# Designing a minibinder against a cyanobacterial YHS domain

The target is a YHS domain-containing protein from Cyanophyceae, possibly just one domain of it: MKLKNVTLISGLIFFTWGLTTIVSGETTESNITENQILLAQANSSTTFYEEEGIAIRGADPVAYFTEGKAVIGDKNFSHQWGNTTWLFKNSQNRDLFAQNPEQYAPQYGGFCAWAVSQNYTAPIDPEAWKIVEGKLYLNYNKGVQRRWAKDIPGNIQKGDQNWPGILASL

The starting design is an 84-residue minibinder: MIFLFVSLKELEEIVGGKIDFKDPYGVYVKDPVKLPKQVLEAVKEVGKEYPNVKNVMFEYDSETREVIISTKDAEFEYELEDEE

The two are predicted to dock like this:
């Protein structure tokens, strides 16, 4: 066995935030709160990549499109979608996402695009991102992203072909 | 190509050909994975450099005999020798 290379990938992106109380602020004028709670309980699926209920390690999905960089969101600006908590830089980004989540949500449920192209799932690094034709793709780390980027059209085609079956098995 | 997201301990046990599991991120292997025993040397090296790592991304291409083990912070690339 021959070691060929060791590549250091820097990026200390670790935020373990306490959960925002979801039940706090329950509305009395609307059925929406109860329906949202029941939907969340019935929809305890793993459709989106999350850790401790937080999607995509707390990265703001809107900021990729508006600022062209990874931005870690703030717990004070959150939105529940797909039984998962999404964090945002500010209320404007949260409201943009809430109005049209599919426009900003990462492809493949926010799982690693390279892994999905290989018919697997894996977590992601918020810094390993790319927008291709208005769609957000995330990868495990920048090294994996470089492998994915060697054939972006081919790997998107494979990922798009594989994703429905992966999603059905989640 | 074999692609796994598992702990180093689980990877070591997979080399023995006995693990059938799903992790919370949906790693799925159709049949029990048989990996060359040389992978154990790579597991040991990565574990020495990253003793507290929880999971690694493992990639193996049986045609090129290349192994990649990735942590969040580093990527280790190996070329396996042919076995007799």
């Amino acid at each position: 066995m021959k070691l060929k290379n060791v590549t250091l990938i820097s990026g200390l992106i670790f935020f373990t935030w306490g959960l925002t109380t979801i039940v706090s602020g329950e509305t009395t004028e609307s059925n929406i709160t109860e329906n949202q709670i029941l939907l969340a309980q019935a929809n305890s699926s793993t459709t989106f990549y999350e850790e401790e209920g937080i999607a995509i390690r707390g990265a703001d999905p809107v900021a990729y499109f508006t600022e062209g960089k990874a931005v870690i969101g703030d717990k004070n600006f959150s939105h529940q979608w797909g039984n998962t908590t999404w964090l945002f830089k500010n209320s404007q980004n949260r409201d943009l996402f809430a109005q049209n989540p599919e426009q900003y949500a990462p492809q493949y449920g926010g799982f690693c695009a390279w892994a999905v192209s290989q018919n697997y799932t894996a977590p992601i690094d918020p810094e390993a991102w790319k927008i291709v034709e208005g769609k957000l793709y995330l990868n495990y780390n920048k090294g994996v992203q470089r492998r994915w980027a060697k054939d972006i059209p081919g790997n998107i085609q494979k990922g798009d072909q594989n994703w429905p079956g992966i999603l059905a098995s989640l | 190509m074999i692609f796994l997201f598992v702990s180093l301990k689980e990877l070591e046990e997979i080399v023995g050909g006995k693990i059938d599991f799903k992790d919370p991120y949906g790693v799925y292997v159709k049949d029990p994975v048989k990996l060359p025993k040389q992978v154990l040397e790579a597991v040991k090296e990565v574990g020495k450099e990253y003793p507290n790592v929880k999971n690694v991304m493992f990639e193996y291409d049986s045609e090129t005999r290349e192994v990649i083990i990735s942590t969040k912070d580093a990527e280790f690339e190996y070329e396996l020798e042919d076995e007799e």

The site on the target includes an N-terminal strand (Lys2 to Leu8), loop residues such as Phe111, Tyr120 and Tyr140, and helical residues such as Trp114 and Arg147. Every structure here, and every gain, loss or tie, is a computational estimate rather than a measurement.

Each mutant carries replacements in the binder and is compared with the working design, the best one so far. That role first falls to the starting design, which the prediction cannot place reliably on the target.

## The binder's strands and loops

The first mutant combines Glu59Lys in strand 3 with Ile68Thr in strand 4. Neither original residue has a dependable contact to lose. It scores below the starting design and is set aside. Its placement is also uncertain, so contacts cannot explain the drop.

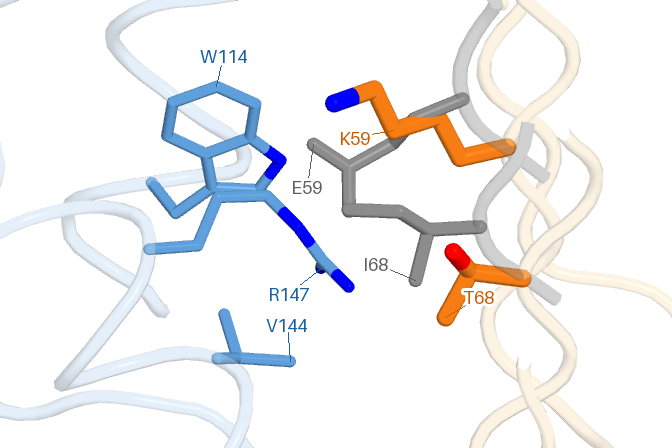
Glu59Lys and Ile68Thr near target Trp114, Val144 and Arg147, with old side chains gray, new ones orange and target residues blue. These views use one predicted model apiece and draw its polar contacts as dashes; only those that persist from model to model count as bonds in the text.

Next come Leu4Gly in strand 1 and Asp23Gly in a loop, again at positions with no established contacts. This mutant ranks far higher and becomes the working design. The binder now has a defined position, although Gly4 only grazes target Tyr120 and Gly23 has no lasting partner. Glycine may remove obstructing bulk or permit a backbone shape that fits the site, but the two replacements cannot be credited separately.

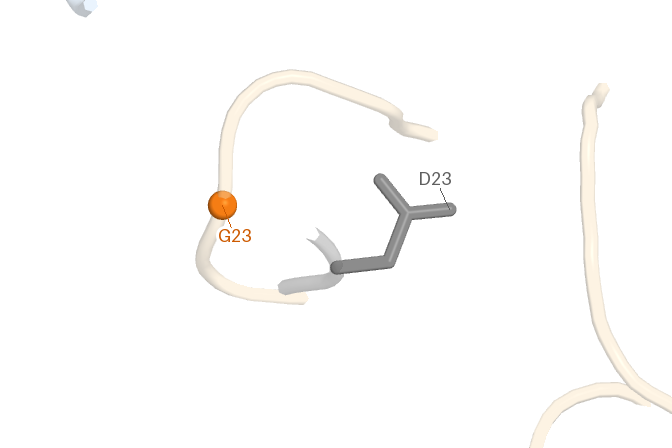
Asp23Gly, with no target residue near enough to draw.

## Around the target's N-terminal strand

Asn55Phe changes a loop residue that brushes target Tyr140, while Ala74Val changes a strand 5 residue lightly touching target Thr7, Leu8 and Ile9. The pair scores far below the working design. The binder can no longer be placed with confidence. Both side chains grow, so crowding at either spot is plausible.

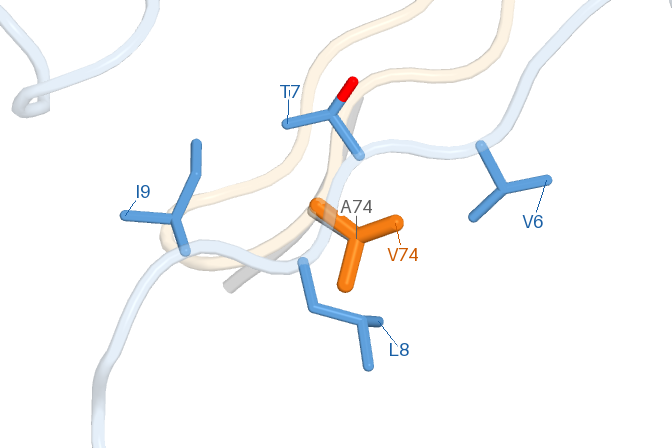
Ala74Val laid onto the earlier pose, beside target Val6, Thr7, Leu8 and Ile9.

The following mutant carries Pro24Ala, Tyr28Ser and Tyr78Ile. Pro24 rests against target Phe111 and hydrogen-bonds through its backbone to target Thr121. Tyr28 lies against target Asn119, and Tyr78 against target Met1 and Leu3. The result ranks far lower.

Ala24 has no steady contact, Ser28 hardly reaches Asn119, and Ile78 keeps only Met1. The binder moves, its Tyr25 leaving target Phe111 and Thr121 and its Ala42 leaving target Met1. Removing three rings at once probably costs too much buried surface.

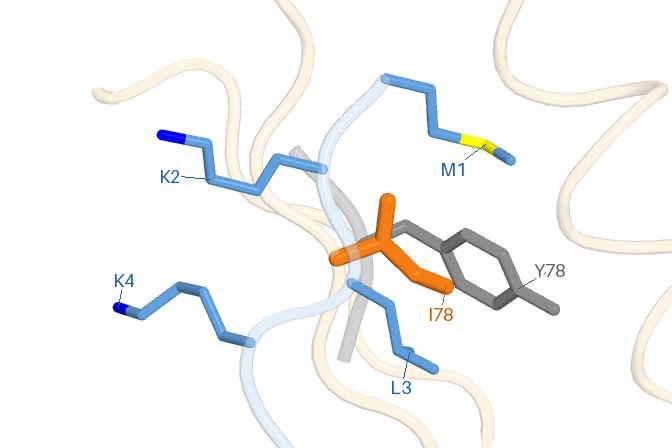
Tyr78Ile beside target Met1, Lys2, Leu3 and Lys4.

Gln38His alters a helix 2 residue that hydrogen-bonds to the backbone of target Met1. It comes with Ile68Gln, at a residue just touching target Arg147. Together they score far below the working design, and no reliable placement remains. Histidine may be unable to reproduce glutamine's bond, or a polar residue may suit position 68 poorly.

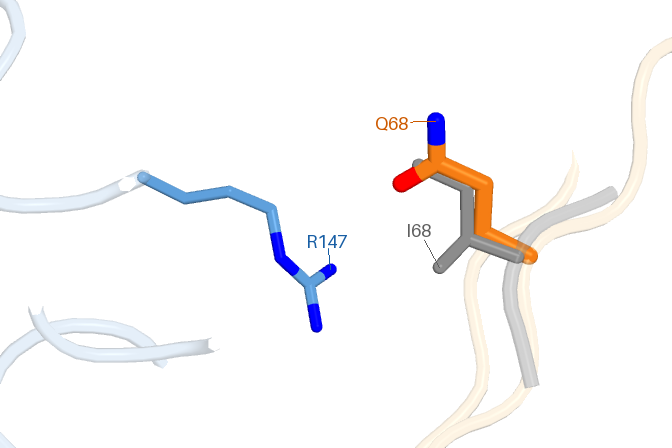
Ile68Gln laid onto the earlier pose, near target Arg147.

Ala42Tyr is paired with Glu75Trp. Ala42 sits against target Met1. Glu75 pairs its backbone with target Thr7, contacts target Ile9 and Gly143, and forms a salt bridge with target Arg147. This mutant ranks far lower, with no dependable model of the complex. Tryptophan cannot supply the negative charge for that bridge, and either large ring could also crowd the interface.

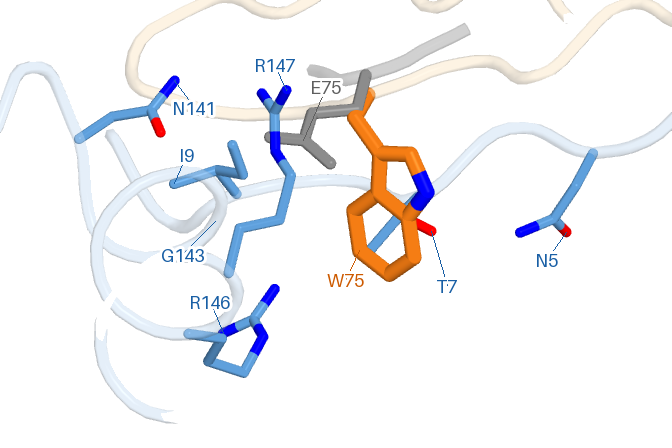
Glu75Trp laid onto the earlier pose, among target residues including Thr7, Ile9, Gly143 and Arg147.

## Strand 1 and the interface margins

Phe3Ala shortens a side chain lying against target Gln118 and Tyr120. It is accompanied by Asp20Glu and Lys22Ser, at loop positions without stable target contacts. The mutant scores above the working design, and all three replacements carry forward.

Ala3 still meets Tyr120, and Ser22 skims target Gln41. The binder's Met1 now settles against target Gln118, while its Glu75 loses touch with target Ile9. A smaller residue 3 may let the strand's tip nestle in, though the loop changes could matter as much.

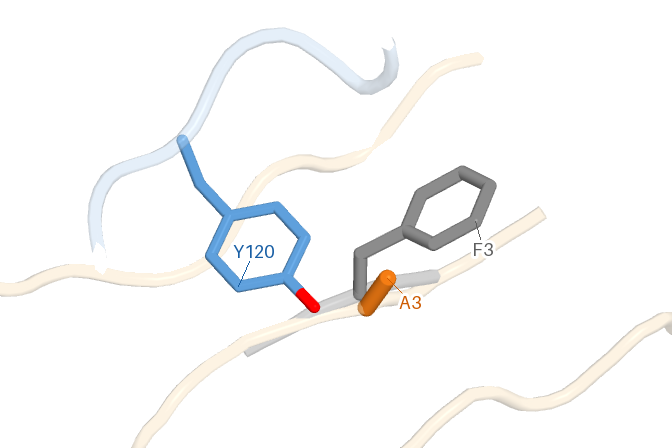
Phe3Ala beside target Tyr120, with the old binder laid onto the new pose.

Pro32Asp and Leu80Ile follow. Pro32, in a loop, brushes target Ile32 and Glu34, while Leu80, in strand 5, brushes target Met1. Ranking higher, this mutant becomes the working design. Asp32 has no persistent partner and Ile80 keeps the faint Met1 contact. The binder repositions, and its Lys34 leaves target Glu29. These contacts offer no clear explanation for the gain.

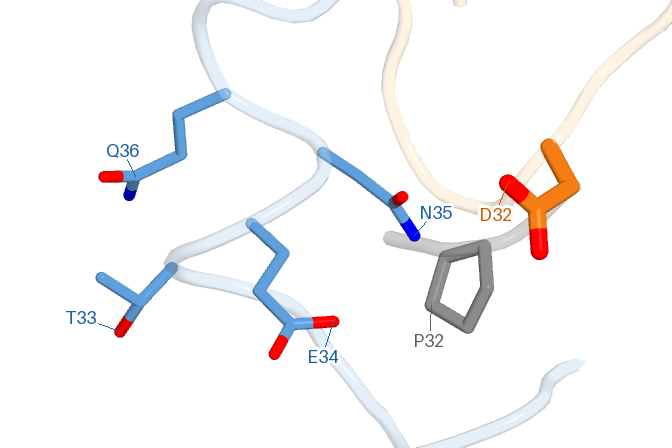
Pro32Asp near target Thr33, Glu34, Asn35 and Gln36.

## The binder's helices and strand 3

Helix 2 receives Ala42Met and Glu49Asp. At this stage Ala42 only grazes target Met1, and Glu49 only grazes target Ile13. The mutant ranks about level with the working design and is not kept. Met42 makes fuller contact with target Met1, and Asp49 still skims Ile13. However, the binder shifts and its Gln38 and Tyr78 stop packing against that methionine, so the new contact may simply substitute for old ones.

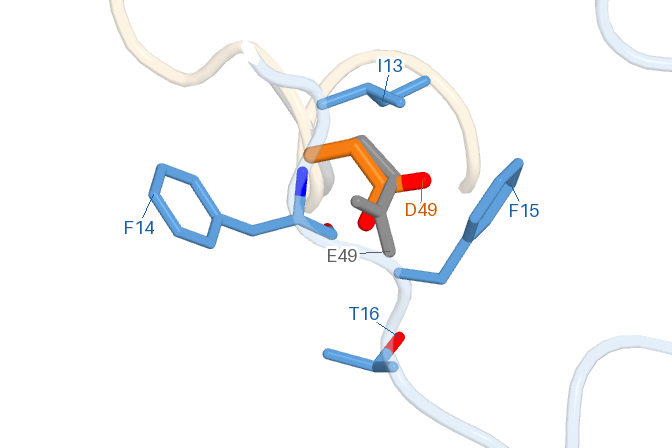
Glu49Asp near target Ile13, Phe14, Phe15 and Thr16, with the old binder laid onto the new pose.

Ile14Leu changes a helix 1 residue with no regular target contact, and Phe58Ile changes a strand 3 residue at the fringe of target Tyr120. The combination scores far below the working design. Neither new residue holds a target contact. As the binder moves, its Pro24 loses target Phe111 and Thr121, and its Lys72 stops lying against target Tyr140. The replaced residues may support the binder's own fold, which positions the contacting loops.

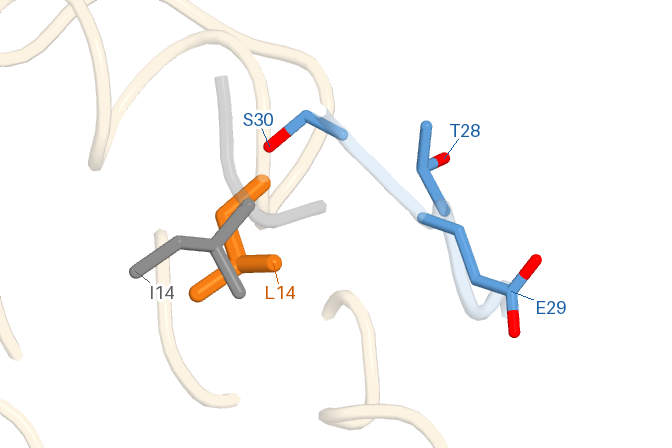
Ile14Leu near target Thr28, Glu29 and Ser30, with the old binder laid onto the new pose.

## Facing target Tyr120 and Phe111

Ala3Phe restores the original ring where alanine meets target Tyr120, and Gly23Glu adds a side chain at a loop position with no steady partner. This mutant ranks far lower. Phe3 reaches both target Gln118 and Tyr120, while Glu23 finds no partner. The binder is displaced, separating its Pro24 from target Phe111 and breaking its Glu59 hydrogen bond to target Tyr120.

Phe3 was tolerated in an earlier working design, which casts some suspicion on losing the glycine beside Pro24, although this pair cannot settle the matter.

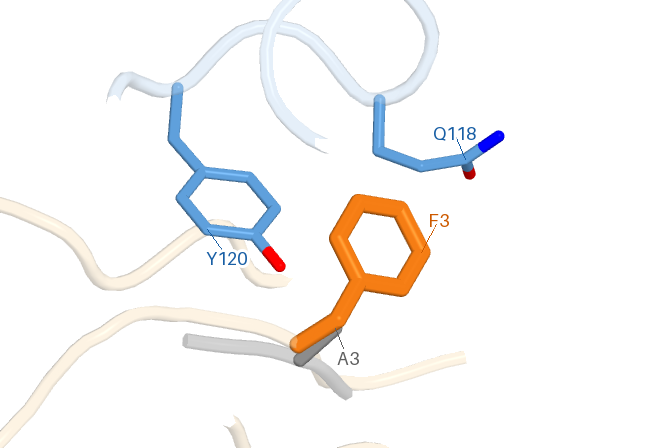
Ala3Phe beside target Gln118 and Tyr120, with the old binder laid onto the new pose.

Gly4Leu and Ser22Lys both restore starting residues. Gly4 lightly touches target Tyr120, and Ser22 now has no consistent contact. The mutant scores far below the working design. Leu4 still only grazes Tyr120, and Lys22 gains nothing. The binder moves, pulling its Pro24 from target Phe111 and Thr121 and its Tyr28 from target Asn119. Since Lys22 was present when the binder first found a defined position, bulk at position 4 is the likelier cause.

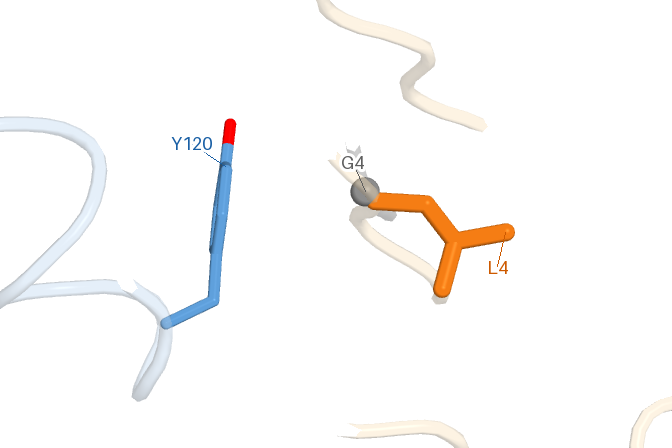
Gly4Leu beside target Tyr120, with the old binder laid onto the new pose.

## Strand 5 and the rest of the binder's sheet

Lys30Arg, at a strand 2 position with no stable target contact, comes with Phe76Leu, whose original ring covers target Leu3 and Val6. The pair ranks far lower. Arg30 remains unengaged, and Leu76 retains only Val6. The binder also shifts, and its Pro24 leaves target Phe111. Leucine may be too small to span both hydrophobic side chains.

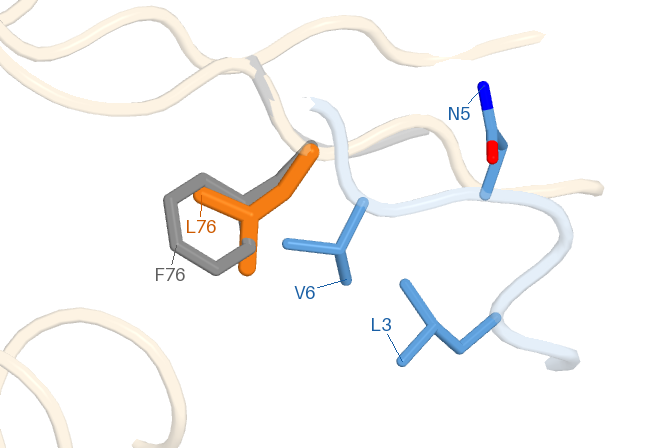
Phe76Leu beside target Leu3, Asn5 and Val6.

Arg65Gln changes a strand 4 residue without a steady partner, while Tyr78Arg replaces the ring against target Met1 and Leu3. The result scores far below the working design. Gln65 finds no partner either, and Arg78 merely brushes target Lys4, Asn5 and Val6.

In the altered pose, binder Asp73 loses hydrogen bonds to target Ile9 and Ser10, and binder Glu75 loses its backbone pairing with target Thr7. A charged side chain probably suits the hydrophobic patch poorly, loosening the paired strands.

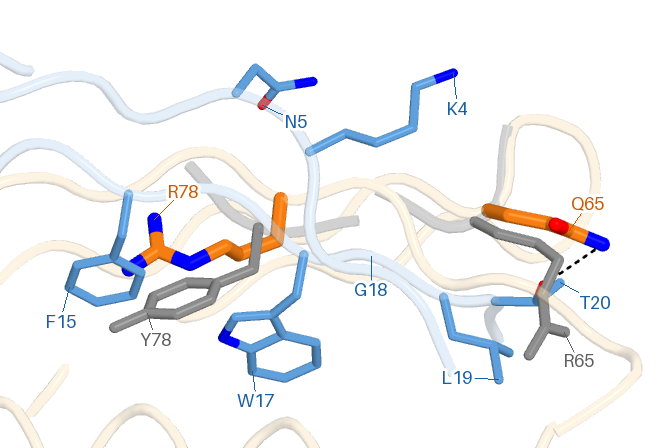
Tyr78Arg and Arg65Gln, with the old binder laid onto the new pose and target residues including Lys4, Asn5, Phe15 and Trp17.

Phe5Met, Glu75Leu and Tyr78Glu arrive together. Phe5 lies against target Ala122, Pro123 and Tyr140. Glu75 pairs with target Thr7 and bridges to target Arg147, and Tyr78 covers target Met1 and Leu3. The mutant ranks far lower and cannot be placed reliably. Two aromatic rings and a salt-bridging charge disappear at once, and any of these losses could contribute.

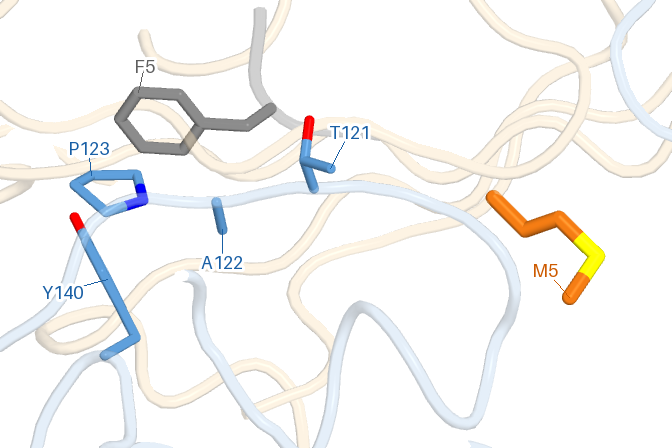
Phe5Met laid onto the earlier pose, beside target Thr121, Ala122, Pro123 and Tyr140.

Ile68Met changes a residue now resting against target Arg147. Its companion is Glu77Gln, where glutamate pairs its backbone with target Lys4 and Asn5 and also packs against Asn5. The mutant scores about the same, so the working design stays.

Met68 preserves the Arg147 contact, and Gln77 keeps the backbone bonds without the Asn5 packing. Binder Ser70 loses its hydrogen bond to target Arg147. The tie makes sense if position 68 mainly supplies nonpolar surface and position 77 mainly supplies backbone.

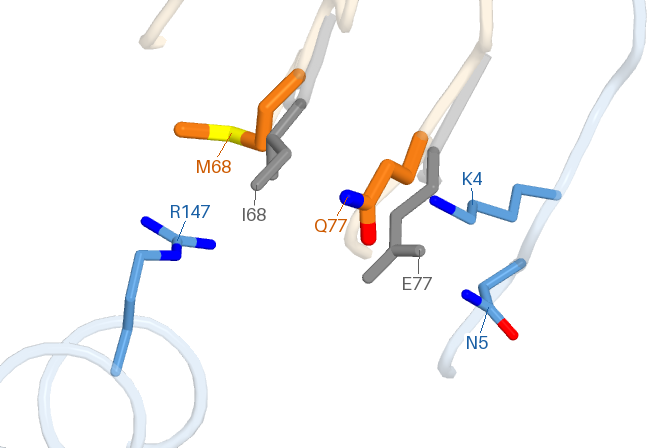
Glu77Gln and Ile68Met near target Lys4, Asn5 and Arg147.

Gly26Ala, Val27Leu and Arg65Tyr all affect residues with no sustained target contact. This mutant scores far below the working design, and its placement becomes uncertain. Direct contacts do not explain the loss, though added bulk at 26 or 27 might distort the neighbouring loop that carries binder Pro24 and Tyr25.

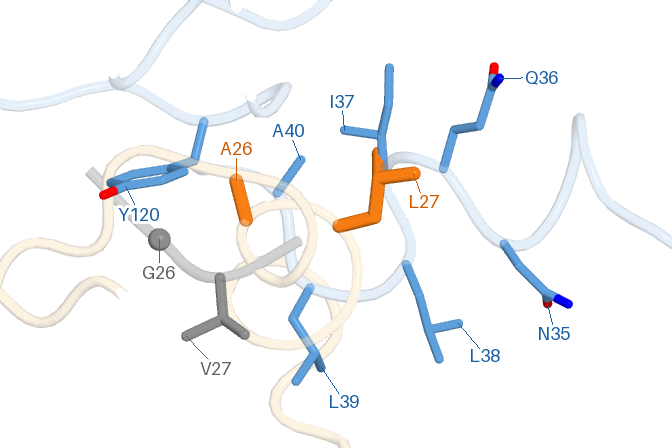
Val27Leu and Gly26Ala laid onto the earlier pose, with target residues Asn35 through Ala40 and Tyr120.

## The whole interface

The best design overall carries Phe3Ala, Leu4Gly, Asp20Glu, Lys22Ser, Asp23Gly, Pro32Asp and Leu80Ile. It ranks far higher than the start and has a confidently predicted interface, although real binding is untested.

Its sequence is: MIAGFVSLKELEEIVGGKIEFSGPYGVYVKDDVKLPKQVLEAVKEVGKEYPNVKNVMFEYDSETREVIISTKDAEFEYEIEDEE

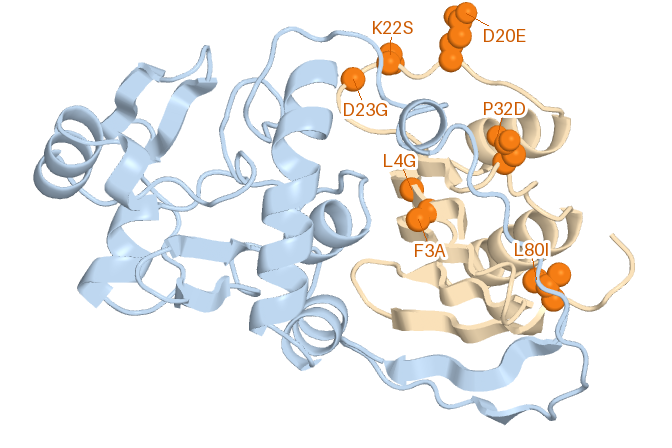
The final complex, with the target pale blue, the binder pale orange and side chains that differ from the start as orange spheres.

The predictions favor a binder that pairs backbone to backbone with the target's N-terminal segment, here through Asp73, Glu75, Glu77 and Glu79. Alongside that pairing, they favor aromatic residues at binder positions 76 and 78 to cover target Met1, Leu3 and Val6, with binder Gln38 hydrogen-bonding to the backbone of target Met1.

On the target's loops, the modelled interface again uses rings. Binder Phe5 meets target Ala122, Pro123 and Tyr140, binder Pro24 and Tyr25 meet target Phe111 and Thr121, and binder Tyr28 meets target Asn119. Binder Met57 adds hydrophobic contact with target Tyr120, Tyr140 and Val144. Target Arg147 is matched by acidic side chains at binder positions 59 and 75, and by a nonpolar one, isoleucine or methionine, at 68.

The higher-ranking designs keep binder positions 3 and 4 small and position 23 glycine. The predictions disfavor shrinking the contacting rings, placing charge at 78, removing the acid at 75, or enlarging residues 26 and 27. Because every mutant combines replacements, these preferences remain inferences, and residues that hardly touch the target deserve as much care as the obvious contacts.